# A nanobody against ADP-ribose 1''-phosphate phosphatase, substitution by substitution

The starting design is a nanobody (VHH) that sits across helices, strands and loops of ADP-ribose 1''-phosphate phosphatase from Mucoromycota. All structures and binding effects described here are computed rather than measured.

Target sequence: MPFEFEEIQGDLFRDPEPTDSLAHCVSEDLSMNKGIATLFNRAFGQVSHLRSQRCGPGEVAYLTVPGTDPPRHIFYLITKQRYFHKPTRDNFASALRNLRRLCEELGVTSLAVPRIGSGMDRLPKEWVERQIMLAFDGWEGRMRMYYLE

Starting binder: QVQLVETGGGLVQPGGSLRLSCTASGFTFSDYYMNWVRQAPGKGLEWLSGIGPDLGYTSYADSVKGRFTISRDNAKNTLYLQMNSLQPDDTAVYFCARNGGTTGRDPFSAFDYWGQGTQVTVSS

The predicted pose of the binder on its target:
Amino acid sequence: MPFEFEEIQGDLFRDPEPTDSLAHCVSEDLSMNKGIATLFNRAFGQVSHLRSQRCGPGEVAYLTVPGTDPPRHIFYLITKQRYFHKPTRDNFASALRNLRRLCEELGVTSLAVPRIGSGMDRLPKEWVERQIMLAFDGWEGRMRMYYLE
Amino acid sequence: QVQLVETGGGLVQPGGSLRLSCTASGFTFSDYYMNWVRQAPGKGLEWLSGIGPDLGYTSYADSVKGRFTISRDNAKNTLYLQMNSLQPDDTAVYFCARNGGTTGRDPFSAFDYWGQGTQVTVSS
């Protein structure tokens, strides 16, 4: 089965399947005080545990939320050092490769994400989509990118 | 030191209701995803429900969806489970569990602290 990618208009916190793992981009400082990261912090919390994983730019921290088989995971792609920085292209691409590796280790076959890398992070949409396709080439799973209007 | 203390268990007739409470101390309760788990006699652990720090994010096992409601009061450091339409196969010890870590594929190893449990018995 090839990697399936699609964009869906919807609410990332309501509309994904119960078994979908979630992923989003954050800074190493884990402040999560702007944008969609604020909602992830409100929904899942546990910043002290995320900090204890000691992930730097290009790496991925995560939490496990039980209730499904396989368990649902929430992935925090560390793409920049401070919340007011912009990610480098290298760090963003590295975080995606590490996300793919973790998905294989954890048995994740379905991801729901916001429009990562664009907007405030200002990475070009076409480039971000190419990096997703490169990192997840050959992955037997699906990614759904959710956006609001 | 981290403590979780369950109360509110007891004997109830089929179709009845109970409300369980779990009082937390020794940590910042409002930072943690919290869970209810049960163990029926002679059976393994069964995850029932979880709730994030903000009351808008909850999840339920299919076996209890529609009958059980998880909630929390962060000002009182207390987690709740409202159990309605109880049946004999809901008889179990009910545990409050804090989600404290990452796991591989084993969801129960994510729970770093557990309460002592409270017995719920559903019997006519």
């Amino acid at each position: 089965m090839p990697f399936e990618f699609e964009e869906i208009q919807g609410d990332l916190f309501r509309d994904p399947e119960p078994t979908d793992s979630l992923a989003h981009c954050v800074s190493e400082d884990l402040s999560m005080n702007k944008g969609i990261a604020t909602l992830f912090n409100r929904a899942f919390g546990q910043v002290s545990h995320l900090r204890s994983q000691r992930c730097g730019p290009g790496e991925v921290a995560y939490l496990t939320v039980p209730g499904t088989d396989p368990p649902r995971h929430i992935f925090y792609l560390i793409t920049k050092q401070r919340y007011f920085h912009k990610p480098t292209r290298d760090n963003f691409a590295s975080a995606l490769r590490n996300l793919r590796r973790l998905c294989e280790e954890l048995g994740v076959t379905s991801l729901a994400v916001p429009r990562i890398g664009s907007g405030m992070d200002r990475l070009p949409k076409e480039w971000v989509e190419r990096q997703i396709m490169l990192a997840f080439d050959g992955w037997e799973g699906r990614m759904r990118m959710y956006y609001l209007e | 030191q981290v403590q979780l203390v369950e109360t509110g268990g007891g004997l109830v007739q089929p179709g009845g209701s109970l409300r369980l409470s779990c009082t937390a101390s020794g940590f910042t309760f409002s930072d943690y995803y919290m869970n209810w788990v049960r163990q029926a006699p002679g059976k393994g652990l069964e995850w029932l429900s979880g709730i994030g720090p903000d009351l808008g994010y909850t999840s339920y096992a299919d076996s209890v969806k529609g009958r059980f409601t998880i909630s929390r009061d962060n000002a009182k450091n207390t987690l709740y489970l409202q159990m309605n339409s109880l049946q004999p196969d809901d008889t179990a010890v009910y545990f409050c569990a804090r989600n404290g870590g990452t796991t591989g594929r084993d969801p129960f190893s994510a729970f770093d602290y557990w309460g002592q449990g409270t017995q719920v018995t559903v019997s006519s």

Numbering runs sequentially along each chain, without an antibody scheme. In the binder's first binding loop, CDR1, residues D31, Y32 and Y33 gather around target Q46. In CDR2, P53, D54 and Y57 cover target R42, A43 and F44. CDR3 runs past target H49, Y62 and T64 and extends R105 to the helix bearing target E104 and E105. Binder W47, from the framework, joins F111 against target P66.

## Round 1: D54A

When D54A is modeled, the complex is destabilized. Alanine keeps the backbone hydrogen bond and packing with target R42 but cannot form aspartate's salt bridge. Elsewhere, binder P53 gains contact with target A43, while binder N99 loses its backbone hydrogen bond to target Q46. Either loss may contribute, and the starting design remains the running best.

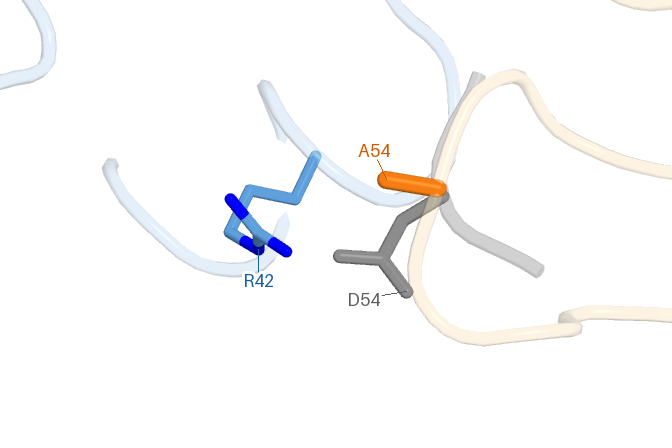
D54A beside target R42, with the old side chain in gray, the new one in orange and the target in blue. Only one of the repeated predictions is pictured each time, with dashes for its possible hydrogen bonds; the discussion ignores those that don't recur across predictions.

## Round 2: N99R

With N99R installed, the design is predicted to be a far inferior binder. Binder N99 hydrogen-bonds with target Q46 and the backbone of target T64. The variant has no reliable placement on the target, so its contacts are unknown, but arginine is plausibly too long for this spot.

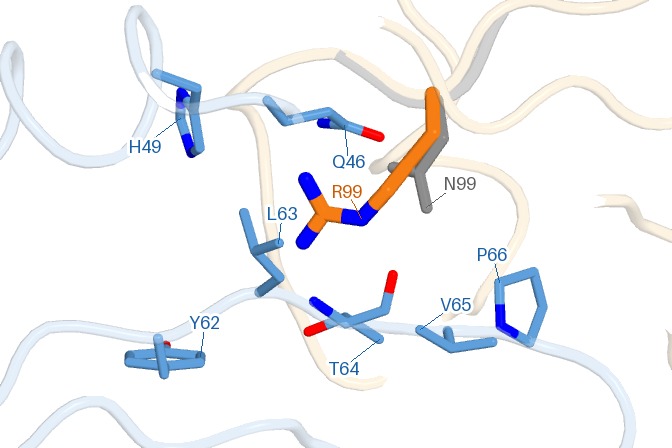
N99R laid onto the earlier design's pose, with target Q46, H49 and Y62 through P66.

## Round 3: D54G+G101F

As long as D54G+G101F is included, the binder is expected to fall far short of the running best. D54G removes the side chain that pairs with target R42, while G101F puts a ring where glycine only grazes target Q46, H49 and T64. No dependable pose emerges. Lost charge pairing and crowding are both possible, and their effects cannot be separated.

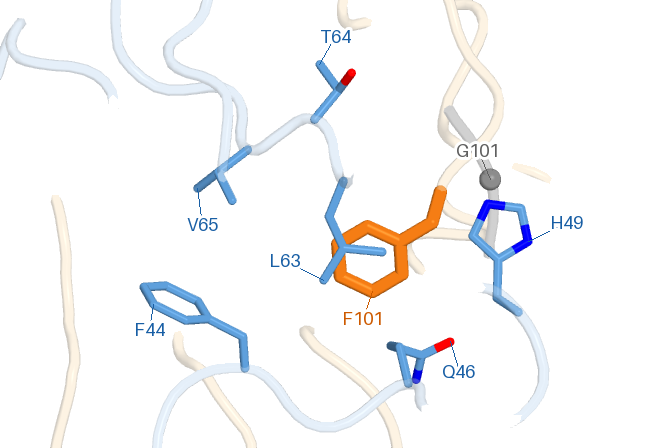
G101F among target F44, Q46, H49 and T64.

## Round 4: R105D

Predicted binding after R105D is sharply reduced. Binder R105 hydrogen-bonds to the backbone of target E104 and E105 and rests against L106. The variant's position is uncertain, but chemistry suggests a reason: aspartate is shorter, cannot donate those bonds, and brings negative charge toward glutamates.

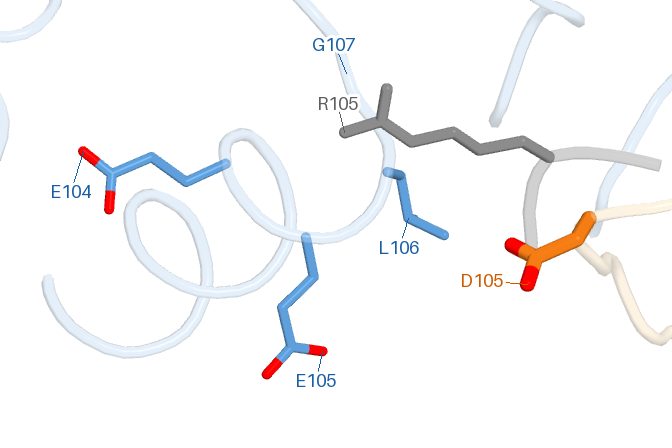
R105D laid onto the earlier design's pose, near target E104 through G107.

## Round 5: P53F

When P53F is modeled, the complex is strongly destabilized. Binder P53 fits its compact ring against target F44, whereas the phenylalanine variant finds no convincing fit. The larger ring may lack room, and losing proline may also change the shape of CDR2.

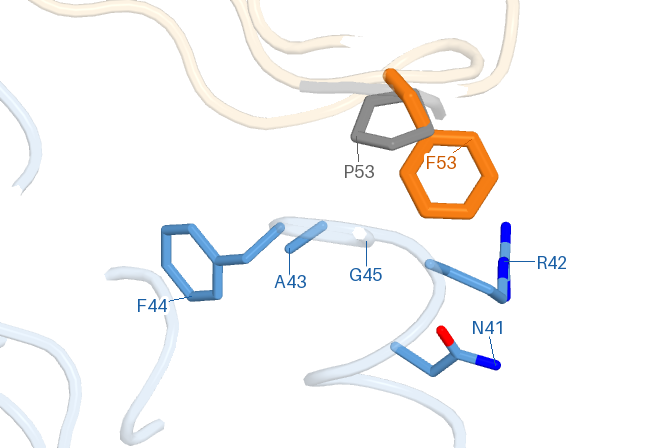
P53F beside target N41 through G45.

## Round 6: P53Y

With P53Y installed, the design is expected to be a much poorer binder. Tyrosine offers a hydroxyl as well as a ring, yet no trustworthy arrangement replaces proline's contact with target F44. The matching results suggest that aromatic bulk is unwelcome here.

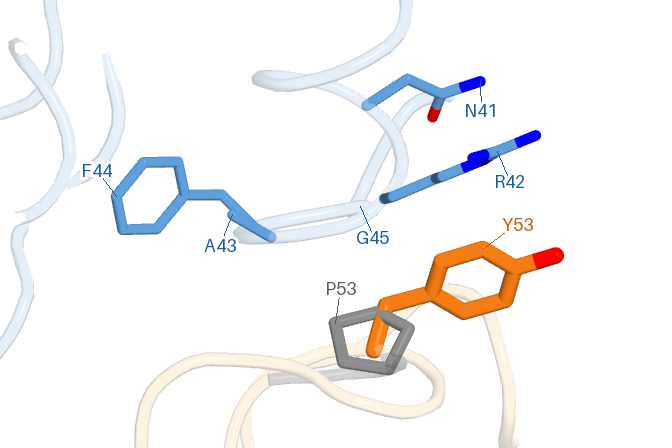
P53Y beside target N41 through G45.

## Round 7: Y33I+F111L

As long as Y33I+F111L is included, the binder is predicted to outbind the running best. Binder I33 retains tyrosine's contact with target F44 and the backbone hydrogen bond to Q46, while trading packing against target V65 for packing against Q46. Binder L111 meets target P66, as phenylalanine does.

Smaller aliphatic side chains may settle more easily onto this surface, though neither substitution is tested alone. Both are carried forward in the new running best.

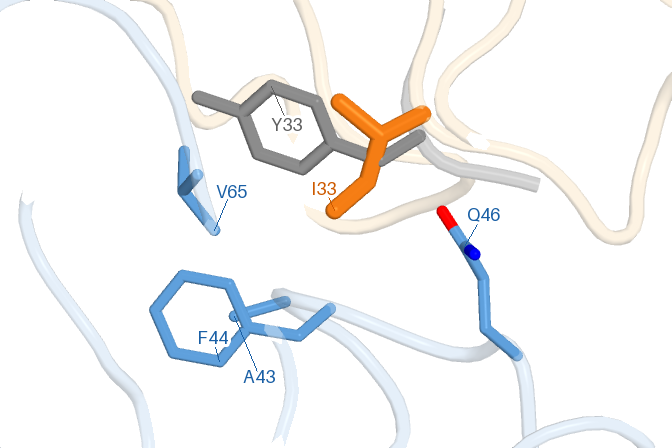
Y33I with target A43, F44, Q46 and V65.

## Round 8: G104Y

Computed binding after G104Y is essentially unchanged. Where glycine only skims the surface, tyrosine lies against target E105 and L106 and hydrogen-bonds to the E105 backbone. However, binder R105 gives up its own bond to E105 and its contact with L106. One residue seems to take over its neighbor's work, and the substitution is not kept.

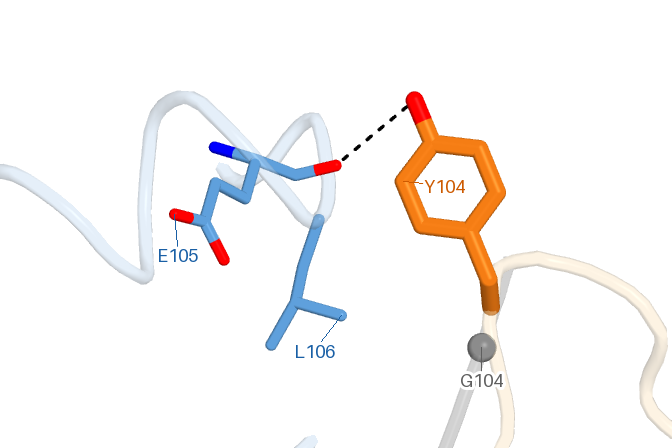
G104Y with target E105 and L106.

## Round 9: N99D

When N99D is modeled, the complex is greatly destabilized, and no clear binding geometry remains. Aspartate is nearly the size of asparagine, but it is charged and lacks the amide group that can donate a hydrogen bond to the target T64 backbone. Together with N99R, this suggests that the position needs a short, neutral donor.

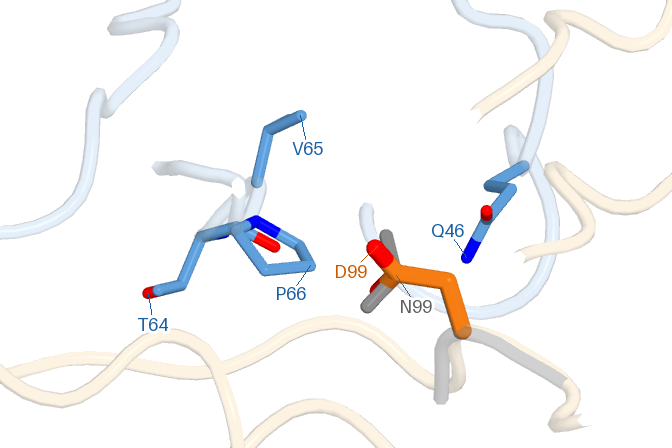
N99D laid onto the earlier design's pose, with target Q46, T64, V65 and P66.

## Round 10: G52I

With G52I installed, the design is predicted to bind far more weakly. Binder G52 only brushes target A43, and the variant cannot be placed reliably, so contacts explain little. Glycine may allow a close approach or a backbone shape that branched isoleucine prevents.

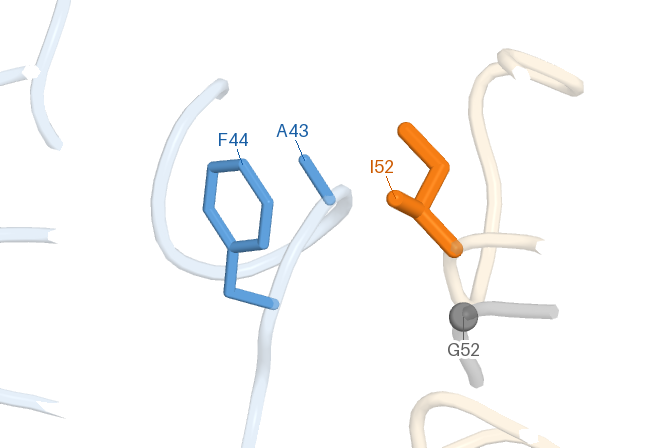
G52I near target A43 and F44.

## Round 11: L55G

As long as L55G is included, the binder is expected to track the running best closely. Leucine's contact with target R42 disappears, as do the salt bridge and backbone hydrogen bond from binder D54 to R42. The contacts do not explain why this costs so little, which cautions against blaming D54A's result on the salt bridge alone. L55 stays.

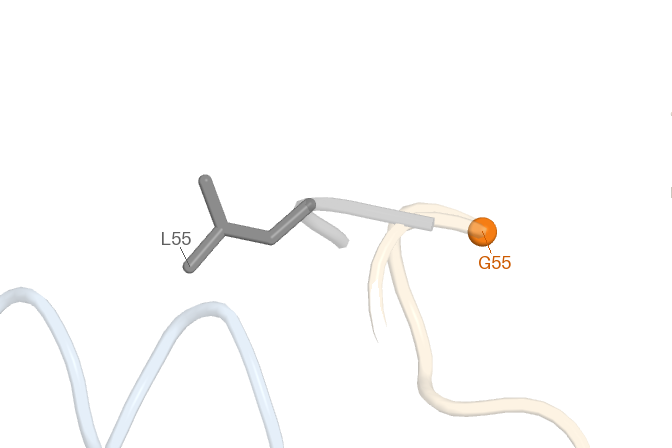
L55G, with the old binder laid onto the new pose and no target residue close enough to draw.

## Round 12: T102F

Predicted binding after T102F is about the same. In the running best, binder T102 makes only glancing contact with target H49 and T64, and phenylalanine does likewise. The added hydrophobic surface apparently finds no partner, so threonine is retained.

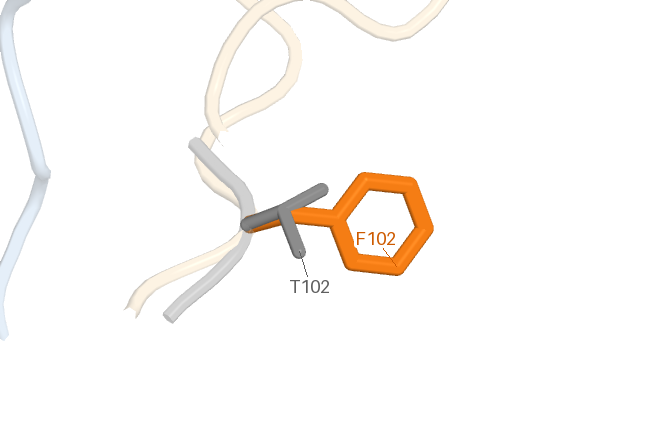
T102F, with no target residue near enough to be shown.

## Round 13: P53M

When P53M is modeled, the complex is destabilized. Methionine extends proline's contact with target F44 to R42 and A43 and adds a backbone hydrogen bond with A43, while binder D54 stops packing against R42. A flexible chain may be easier to accommodate than the aromatic rings, yet compact, rigid proline still seems to suit the loop better. P53 stays.

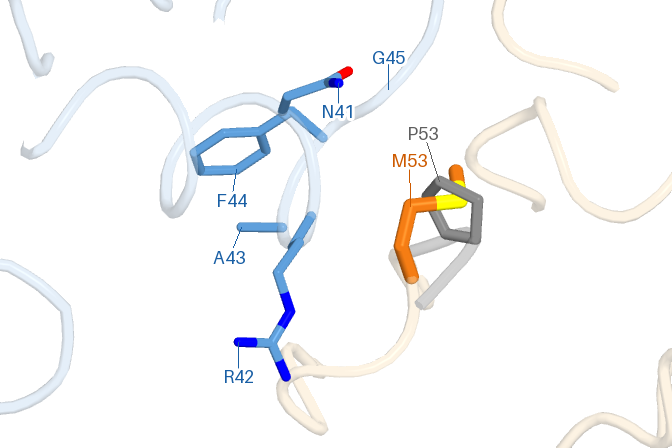
P53M beside target N41 through G45.

## Round 14: Y32F

With Y32F installed, the design is predicted to be a roughly equivalent binder. Either ring leans on target Q46, suggesting that the hydroxyl contributes little. The running best keeps tyrosine.

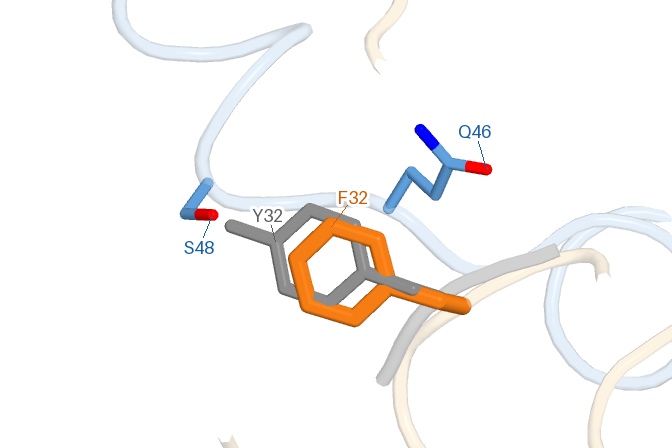
Y32F with target Q46 and S48.

## Round 15: T103G

As long as T103G is included, the binder is expected to outbind the running best. At this stage binder T103 has only marginal contact with target Y62 and T64, whereas glycine forms a backbone hydrogen bond to T64. Removing the branched side chain may let CDR3 settle against the strand. The gain comes despite loss of the salt bridge between binder D54 and target R42, and T103G is carried forward.

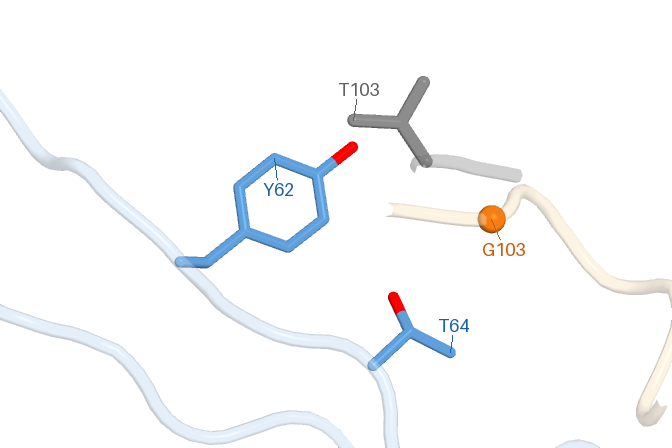
T103G with target Y62 and T64.

## Round 16: Y57F

Computed binding after Y57F is improved. In the running best, binder Y57 touches target F13, R42 and A43. Phenylalanine keeps R42 and A43, and binder D54 regains its salt bridge with R42. Dropping the hydroxyl may spare the cost of burying a polar group or let CDR2 sit more comfortably. Y57F is kept.

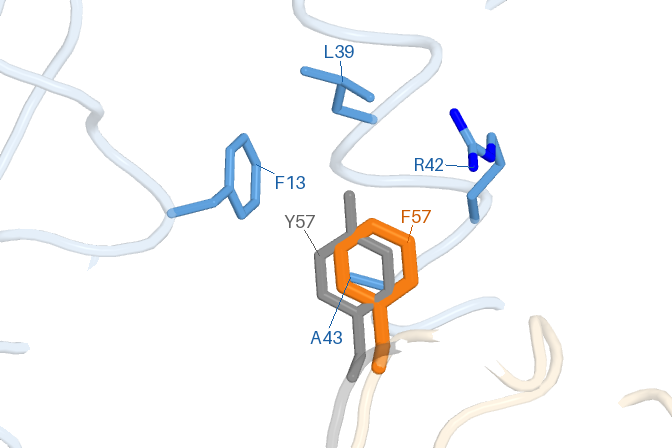
Y57F with target F13, L39, R42 and A43.

## The final design: Y33I+Y57F+T103G+F111L

The overall best design is: QVQLVETGGGLVQPGGSLRLSCTASGFTFSDYIMNWVRQAPGKGLEWLSGIGPDLGFTSYADSVKGRFTISRDNAKNTLYLQMNSLQPDDTAVYFCARNGGTGGRDPFSALDYWGQGTQVTVSS

It is predicted to bind far better than the starting design, and its interface is modeled with confidence.

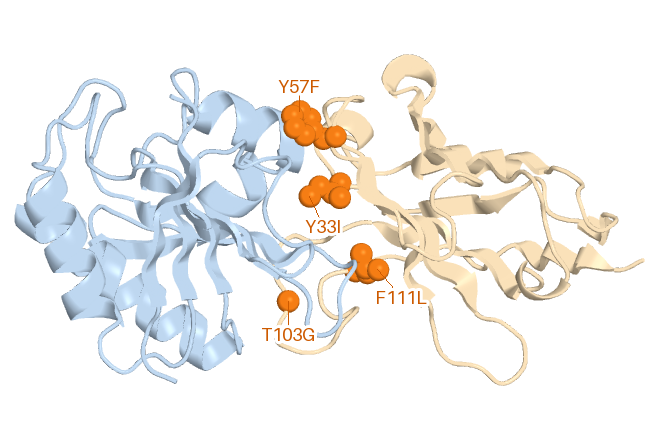
The final complex, with the target pale blue, the binder pale orange and the side chains changed by Y33I+Y57F+T103G+F111L as orange spheres.

## What this target wants from a binder

The predictions favor well-placed hydrogen bonds to the target's backbone. A short, neutral amide at binder position 99 serves target T64, and a long, positive arginine at 105 reaches target E104 and E105. Glycine at binder 103 appears to help the CDR3 backbone engage T64 as well.

Around these bonds, the models favor modest hydrophobic side chains: binder P53 against target F44, F57 against target R42 and A43, and the jointly tested I33 and L111 against target F44 and P66, respectively. Tyrosine or phenylalanine at binder 32 can cover target Q46. Aspartate is preferred to alanine at binder 54, although its salt bridge seems dispensable in some settings.

The predictions disfavor bulk at binder 52 and 53, either charge at 99, and an acid at 105. Aromatic rings at 102 or 104 bring no computed gain. On this surface, a snug fit appears to matter more than added contacts.